The target is a kinase from Bacilli.

Target sequence: MADLNIGEIVTGIYKTGKYVGEITAVKPQHYLVKVKAVLKHPQQGDLHMPKQAEVPLFHQRRALALHEQTNIPANMVKKFEGPVPDYQESLLLSLKDLKDELSNLETDWAEKSLRCLEDLASEYQ

Starting minibinder sequence: GEADEDPFFADPDEDPIAYYKQALPMLKFLILLAGENDPDYEEYKQYYRETKKILKKLEREANQ

Predicted structure:
């Protein structure tokens, strides 16, 4: 059941990314969330075959854009109490954090993911 | 373009059962990557448990 209201600032998980956003619609089991910042950049590759490099499609996955709206299941949305980060700063920091984590791994999946993130970095400029 | 989209994710408004089925492997992925030192680790585990319960409930109701 949805306990949050339109206008509330929340965090939500979408396709492995974590975002700060504003609730713009309340539905029985979902919220429509308008993105304001990126807390964790989405993972790369196939979400159904985690940590695997040799998949039919190794998906390059962009973070949701500023003000982009998406449905997020109500159980994956929580009230956000802190200051809302600047979108562009948060996007680039979340990207750097993910690249740093992947750089500590020595797997083909991590290397492929890093290449995707380098392409995305050029697109985010 | 189609290259910018993930493999299929169901519309939660049209097929919530399919959506939650697809969310479980995503949450498992997040748990495996986070590890115990990530402040979100327990949050992802909670989401996983809750999603399994929601999916079971939806499946039970669909079969009645």

Every structure and every binding effect described here comes from calculation, not from measurement.

The first variant, Leu30Ala + Leu58Val, is made in the starting design, which serves as the first incumbent. Leu30 lies on the binder's first helix and rests against the target's Thr16; Leu58, on the second helix, only grazes the target's Gln29. The pair is predicted to be harmful, so both leucines stay. Neither new residue keeps a steady contact with the target, although the binder's Asp13 now meets the target's His30 and its Tyr44 meets the target's Lys40. The shorter alanine probably gives up useful nonpolar contact at Thr16, but the two mutations are not separated here.

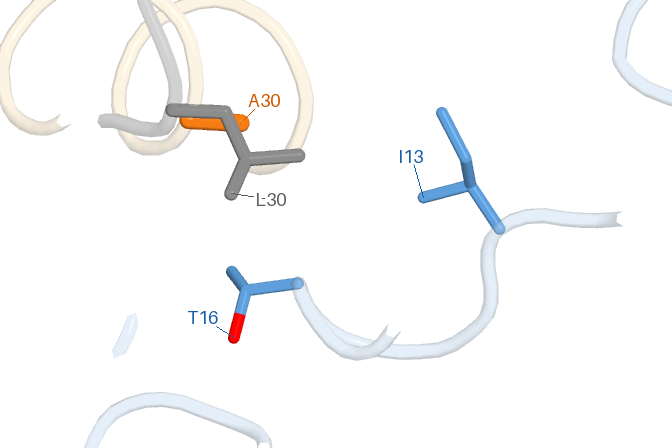
Close-up of Leu30Ala, with the old side chain in gray, the new one in orange and the target's Ile13 and Thr16 in blue. Here and below, any dashes link polar atoms that lie close in one sampled model; some don't hold up in repeat predictions, and the text doesn't count them.

Leu27Arg changes another first-helix residue, one whose side chain sits against the target's Met76. Computed binding goes down, and the incumbent is unchanged. Arg27 still touches Met76, but the whole pose shifts: the binder's Tyr20 gains a hydrogen bond to the target's Gln29, while Asp13 loses its salt bridge with the target's Lys27. A likely reason is that a charged side chain suits the nonpolar Met76 less well than leucine does.

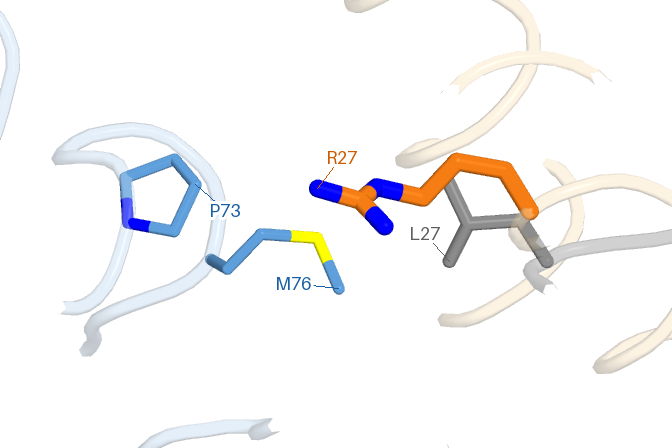
Close-up of Leu27Arg with the target's Pro73 and Met76.

Tyr44Val turns to the second helix, where the tyrosine packs against the target's Ile13. The calculation disfavors this mutation, and Tyr44 is retained. Val44 is left with only a marginal contact to Ile13. The smaller side chain presumably covers less of that nonpolar residue.

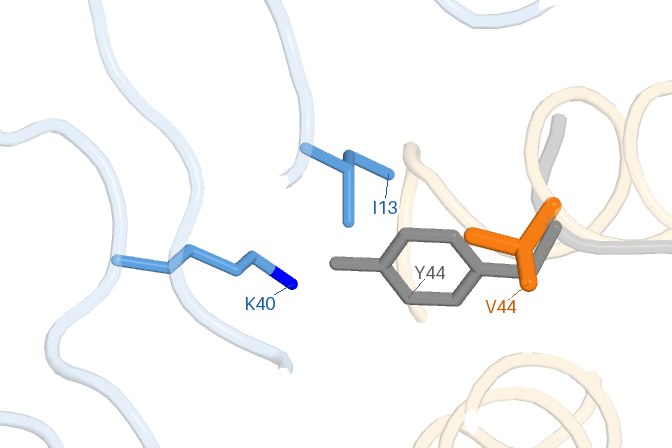
Close-up of Tyr44Val with the target's Ile13 and Lys40.

Leu33Val trims a first-helix residue that lies against the target's Gln43, Lys51 and Trp109. This variant is predicted to stabilize the complex, and it becomes the new incumbent, carrying Val33 forward. Val33 keeps Gln43 and Lys51 but loses Trp109, and elsewhere the binder's Asp6 leaves the target's His59. With fewer contacts listed than before, the interface does not explain the gain.

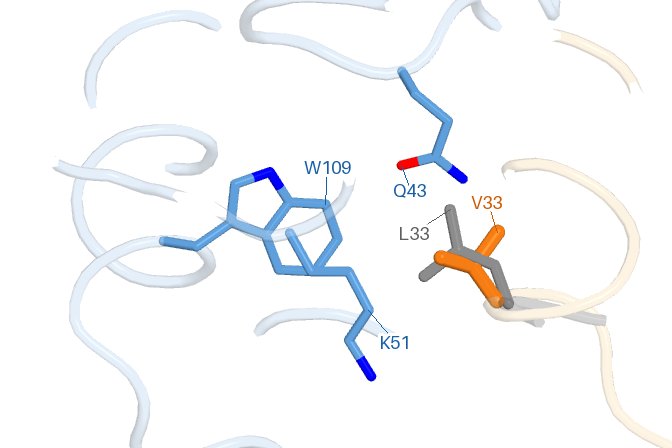
Close-up of Leu33Val with the target's Gln43, Lys51 and Trp109.

Pro12Asp is placed in the loop that precedes the first helix, where the proline packs against the target's His30 and Asn71. The mutation is predicted to be harmless, with computed binding about level, and the incumbent keeps its proline. Asp12 stays against His30 and forms a hydrogen bond to Asn71, while the binder's Tyr20 loses its packing on the target's Pro73. The new polar contact may simply offset what is lost.

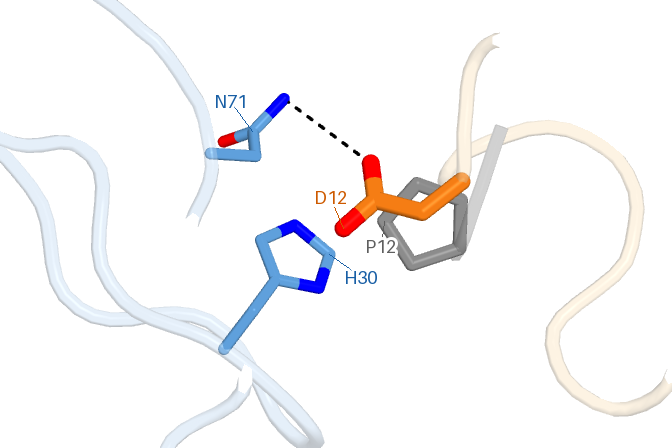
Close-up of Pro12Asp with the target's His30 and Asn71.

Pro12Asp + Leu30Tyr combines that same loop mutation with a larger, aromatic residue at position 30, where the leucine packs on the target's Thr16. The variant is predicted to destabilize the complex by a large margin and is not adopted. Asp12 now only brushes His30, Tyr30 only brushes Thr16, and the binder's Asp13 loses both its salt bridge with the target's Lys27 and its hydrogen bond to His30. Because Pro12Asp alone is neutral in the same incumbent, the added tyrosine, or its combination with Asp12, appears responsible; its bulk probably fits poorly beside Thr16.

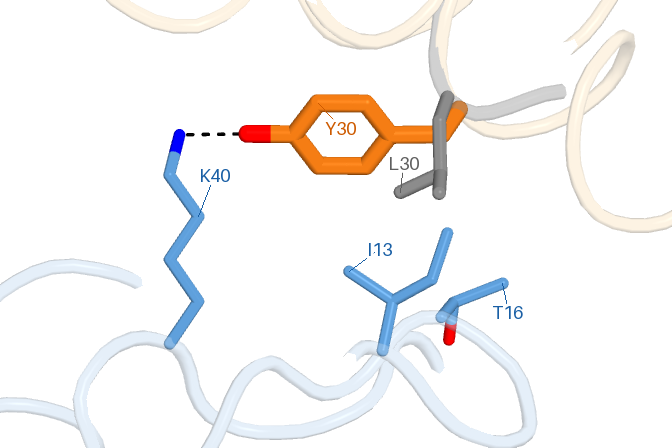
Close-up of Leu30Tyr with the target's Ile13, Thr16 and Lys40.

Tyr19Val alters the start of the first helix. The tyrosine's side chain hydrogen-bonds to the backbone of the target's Asn71 and packs on Pro73. Despite the loss of that hydrogen bond, the calculation favors the variant, and Val19 joins Val33 in the incumbent. Val19 packs on the target's His30, Asn71 and Pro73. In the neighboring loop, the binder's Phe8 moves from His48 to His67 and Glu68, and the backbone of Asp11 gains a hydrogen bond to Asn71, while Asp6 and Phe9 both leave Lys15. A compact nonpolar side chain seems to suit this site better than a large one with a hydroxyl group.

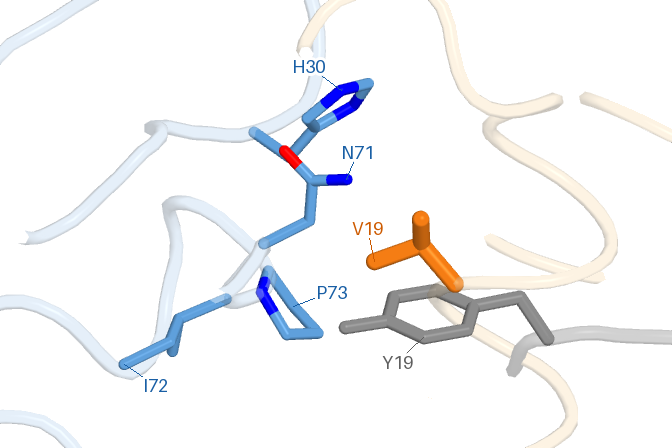
Close-up of Tyr19Val with the target's His30, Asn71, Ile72 and Pro73.

Asp6Tyr + Pro12Leu changes two residues of the same loop. Asp6 sits near the target's Glu68, a like charge, while Pro12 packs on the target's Leu32 and makes a backbone hydrogen bond to His30. Together the mutations are predicted to be harmful, and the incumbent stands. The pose shifts: the backbone of Tyr6 bonds to Lys15, Leu12 packs on His30 and Asn71, and the binder's Glu5 forms a salt bridge with the target's Arg61. Against this, Phe8 loses His67 and Glu68, and Asp11 loses its backbone hydrogen bond to Asn71. Removing the unfavorable charge pair evidently does not compensate for the rest, though the share of each mutation is unknown.

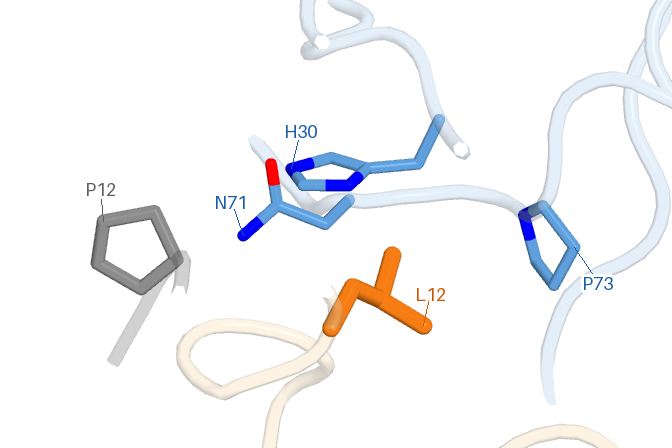
Close-up of Pro12Leu, with the old binder laid onto the new pose and the target's His30, Asn71 and Pro73 shown.

Phe29Leu replaces an aromatic residue in the middle of the first helix, which packs against the target's Gln43, Leu47, Pro50 and Trp109. Computed binding goes down sharply, so Phe29 remains. Leu29 holds on to Gln43, Leu47 and Pro50 but no longer reaches Trp109. Other contacts go too, among them the backbone hydrogen bond from the binder's Pro12 to His30 and the packing of its Met26 on Met76. The loss of a broad aromatic surface facing Trp109 is the likeliest cause.

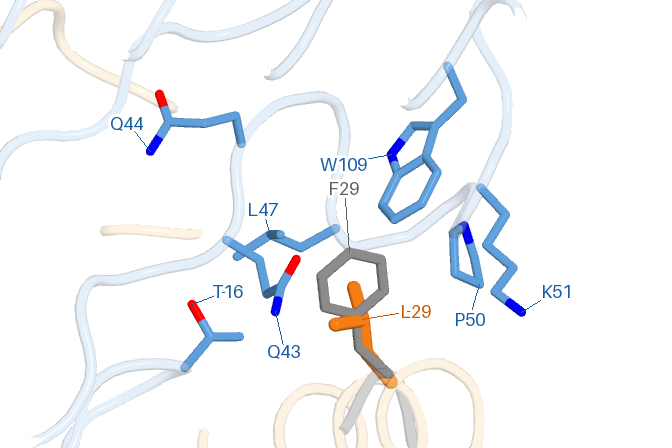
Close-up of Phe29Leu with the target's Thr16, Gln43, Gln44, Leu47, Pro50, Lys51 and Trp109.

Asp40Lys + Glu50Gln alters the charge of the second helix at two places. The binder's Asp40 forms a salt bridge with the target's Lys40, and Glu50 hydrogen-bonds to the target's Asn75. The pair is predicted to be helpful, and both mutations enter the incumbent beside Val33 and Val19. Gln50 preserves the bond to Asn75, but the binder's new Lys40 lies close to the target's Lys18, a like charge. Its Tyr44 also loses contact with Ile13 and the target's Lys40, while Met26 gains Leu47 and Pro12 gains Ala25. The charge change at position 40 looks unfavorable on paper, so the contacts do not account for the improvement, nor do they show which mutation brings it.

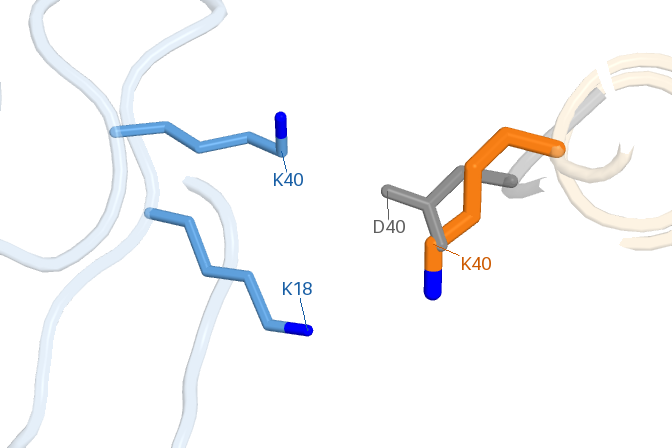
Close-up of Asp40Lys with the target's Lys18 and Lys40.

Glu5Ser is a mutation in the first loop at a residue with no steady contact to the target. It leaves computed binding essentially unchanged, and Glu5 is kept. Ser5 makes no steady contact either, which is consistent with a position that matters little to the interface.

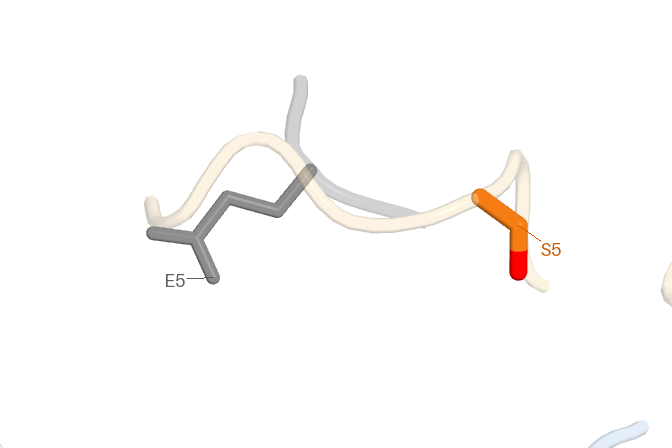
Close-up of Glu5Ser, with the old binder laid onto the new pose and no target residue near enough to be drawn.

Phe29Leu + Leu58His returns to the aromatic position, now packed on the target's Thr16, Gln43, Leu47, Pro50 and Trp109, and adds a polar residue at position 58, where the leucine barely meets Gln29. The calculation strongly disfavors the variant, and neither mutation is carried forward. Leu29 loses Leu47 and Trp109, His58 has no steady contact with the target, and the binder's Phe8 loses its backbone pairing with Gln69. Since Phe29Leu alone is also strongly unfavorable in an earlier incumbent, it probably contributes much of the damage; what His58 adds is unresolved.

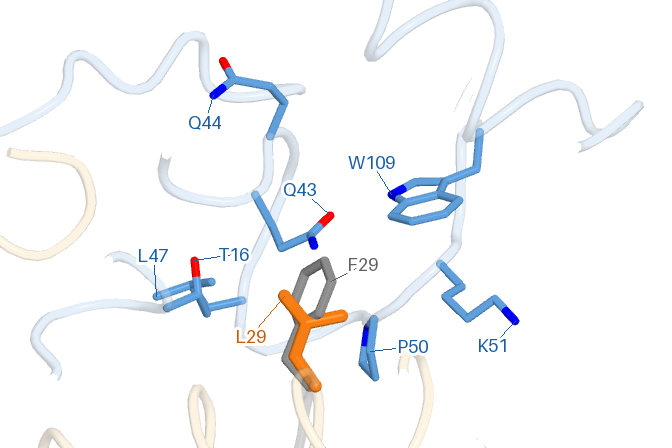
Close-up of Phe29Leu with the target's Thr16, Gln43, Gln44, Leu47, Pro50, Lys51 and Trp109.

Leu58Asp tests position 58 by itself, exchanging the leucine that grazes Gln29 for an acidic residue. The effect is predicted to be severely harmful, and Leu58 stays. Asp58 has no steady contact with the target, and far along the chain the backbone hydrogen bonds from the binder's Phe8 and Ala10 to Gln69 disappear. Such a slight original contact cannot explain so large a loss; a nonpolar residue may matter here for the binder's own packing, which the listed contacts do not show.

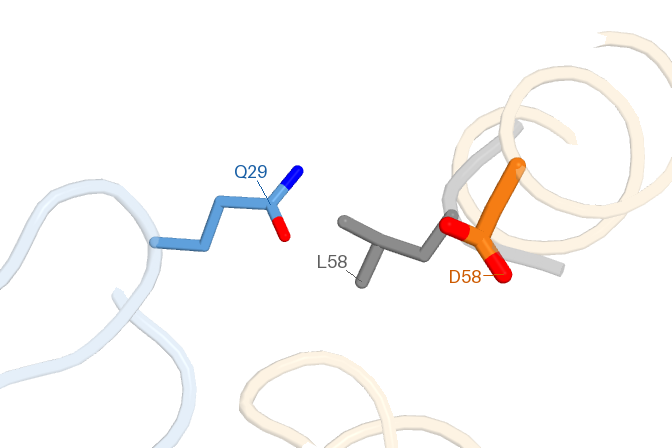
Close-up of Leu58Asp with the target's Gln29.

Gly1Ala + Ala10Tyr changes two loop positions. Gly1 scarcely meets the target's Glu123, whereas Ala10 pairs backbone to backbone with Gln69 and packs on Thr70. The variant is predicted to destabilize the complex strongly, leaving the incumbent as it is. Ala1 has no steady contact, and Tyr10 packs on Leu32 and Gln69 but gives up the backbone pairing. The binder's Phe8 loses its own pairing with Gln69, and Pro12 its backbone bond to His30. The bulk of tyrosine probably disturbs this close-lying strand of contacts, although the pair is not tested apart.

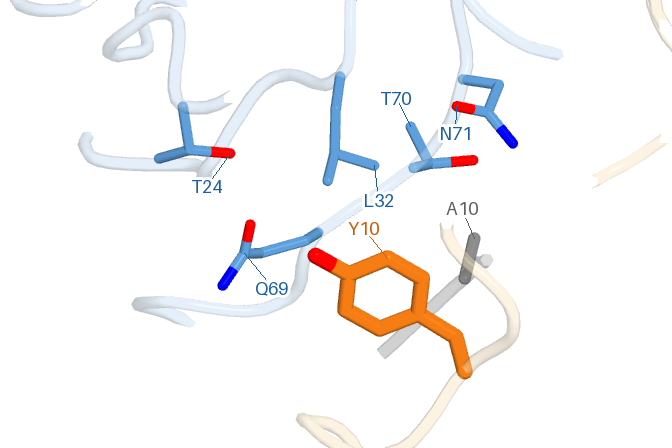
Close-up of Ala10Tyr with the target's Thr24, Leu32, Gln69, Thr70 and Asn71.

Leu27Ala + Leu32Asp modifies two first-helix residues, one packed on Met76 and the other on the target's Pro50 and Lys51. Computed binding hardly moves, and the incumbent retains both leucines. Ala27 has only a faint contact with Met76, but the binder's Ala23 now packs on Met76 and Pro73. Asp32 stays on Pro50 and makes a backbone hydrogen bond to Lys51. These replacements may offset the lost packing, and the individual effects could also cancel.

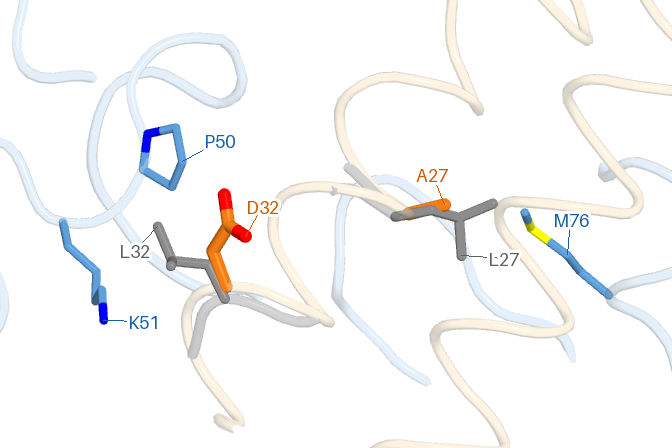
Close-up of Leu32Asp and Leu27Ala with the target's Pro50, Lys51 and Met76.

Met26Lys introduces a positive charge on the first helix where the methionine packs against the target's Ile13, Lys15, Thr16, Leu47 and Met76. The mutation is predicted to be highly destabilizing, and Met26 remains. The calculation does not settle on a reliable bound arrangement, so no new contacts can be read. A charged lysine is likely a poor substitute among nonpolar neighbors and beside Lys15.

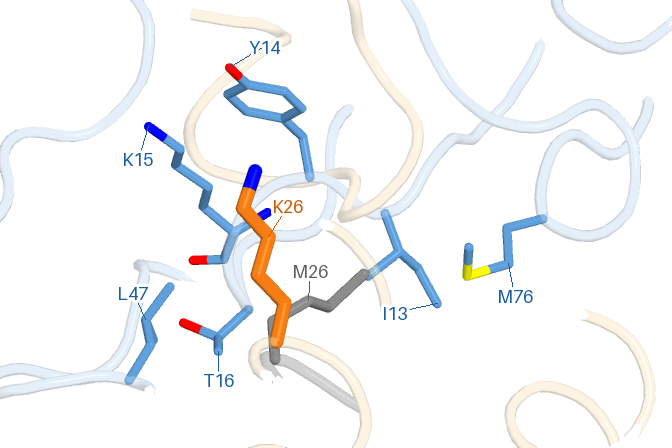
Close-up of Met26Lys, with the variant laid onto the earlier design's pose and the target's Ile13, Tyr14, Lys15, Thr16, Leu47 and Met76 shown.

Asp11Ile + Ala23Val pairs a loop mutation with one on the first helix. The backbone of Asp11 hydrogen-bonds to Asn71, and Ala23 lightly touches Pro73 and Met76. Computed binding falls by a large amount, and the incumbent holds. Val23 packs more firmly on Pro73 and Met76, yet Ile11 barely meets Asn71, and the binder's Phe8 and Phe9 lose their contacts with Gln69. The better packing at position 23 evidently does not make up for the disrupted loop, but the two mutations cannot be judged separately.

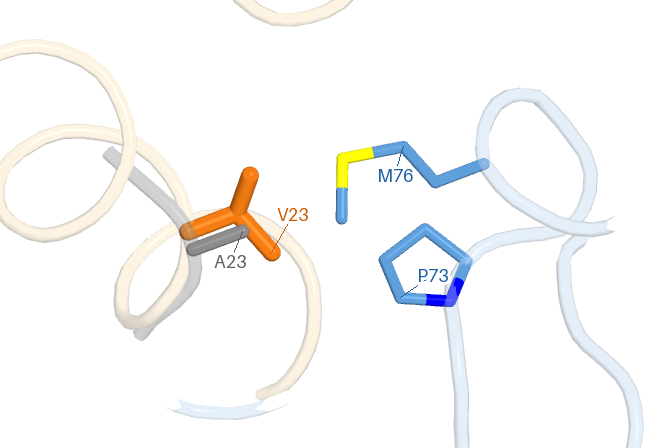
Close-up of Ala23Val with the target's Pro73 and Met76.

The best design overall is therefore the incumbent carrying Leu33Val, Tyr19Val, Asp40Lys and Glu50Gln, and its computed binding is far better than that of the starting design.

Best design sequence: GEADEDPFFADPDEDPIAVYKQALPMLKFLILVAGENDPKYEEYKQYYRQTKKILKKLEREANQ

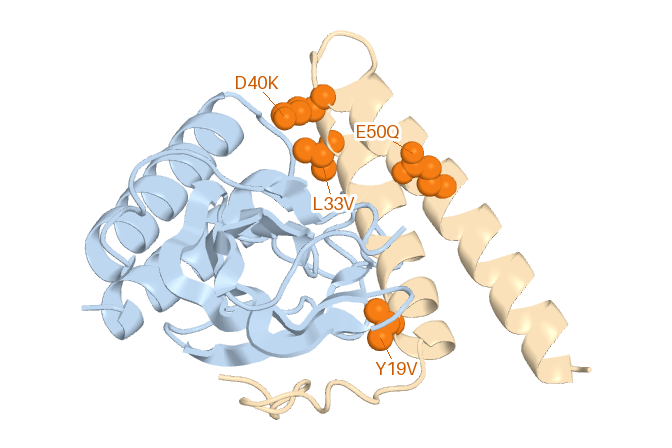
The whole final complex, with the target in pale blue, the binder in pale orange and the side chains that differ from the start as orange spheres.

For this target, the predictions favor a binder whose first helix presents a mostly nonpolar face. Position 29 calls for a large aromatic side chain: phenylalanine spans Thr16, Gln43, Leu47, Pro50 and Trp109, and leucine is strongly disfavored each time it appears. Position 26 favors methionine among Ile13, Thr16, Leu47 and Met76, and lysine there is to be avoided. Valine is preferred to tyrosine at position 19 and to leucine at position 33. At position 30, leucine looks like the right size, since the variants with alanine and tyrosine both lose, though each carries a second mutation. Position 27 does not favor arginine but may tolerate alanine, judging from a neutral pair.

The loop before that helix works largely through its backbone, with Phe8 and Ala10 pairing with Gln69, Asp11 reaching Asn71 and Pro12 reaching His30. Variants that disturb these bonds tend to lose, so bulky changes at positions 10 and 11 are best avoided, with the caution that both were tested only in pairs. Position 12 accepts aspartate on its own, and position 5 appears free to vary.

On the second helix, Tyr47 covers Ile13, Asn75, Met76 and Lys78, while Gln50 and Thr51 hydrogen-bond to Asn75; neither Tyr47 nor Thr51 has been varied. Tyrosine is preferred to valine at position 44, at least in the starting design. Position 58 should stay nonpolar, as aspartate there is very costly despite the slight contact. Lysine at position 40 and glutamine at position 50 are favored as a pair, without a clear reason in the contacts.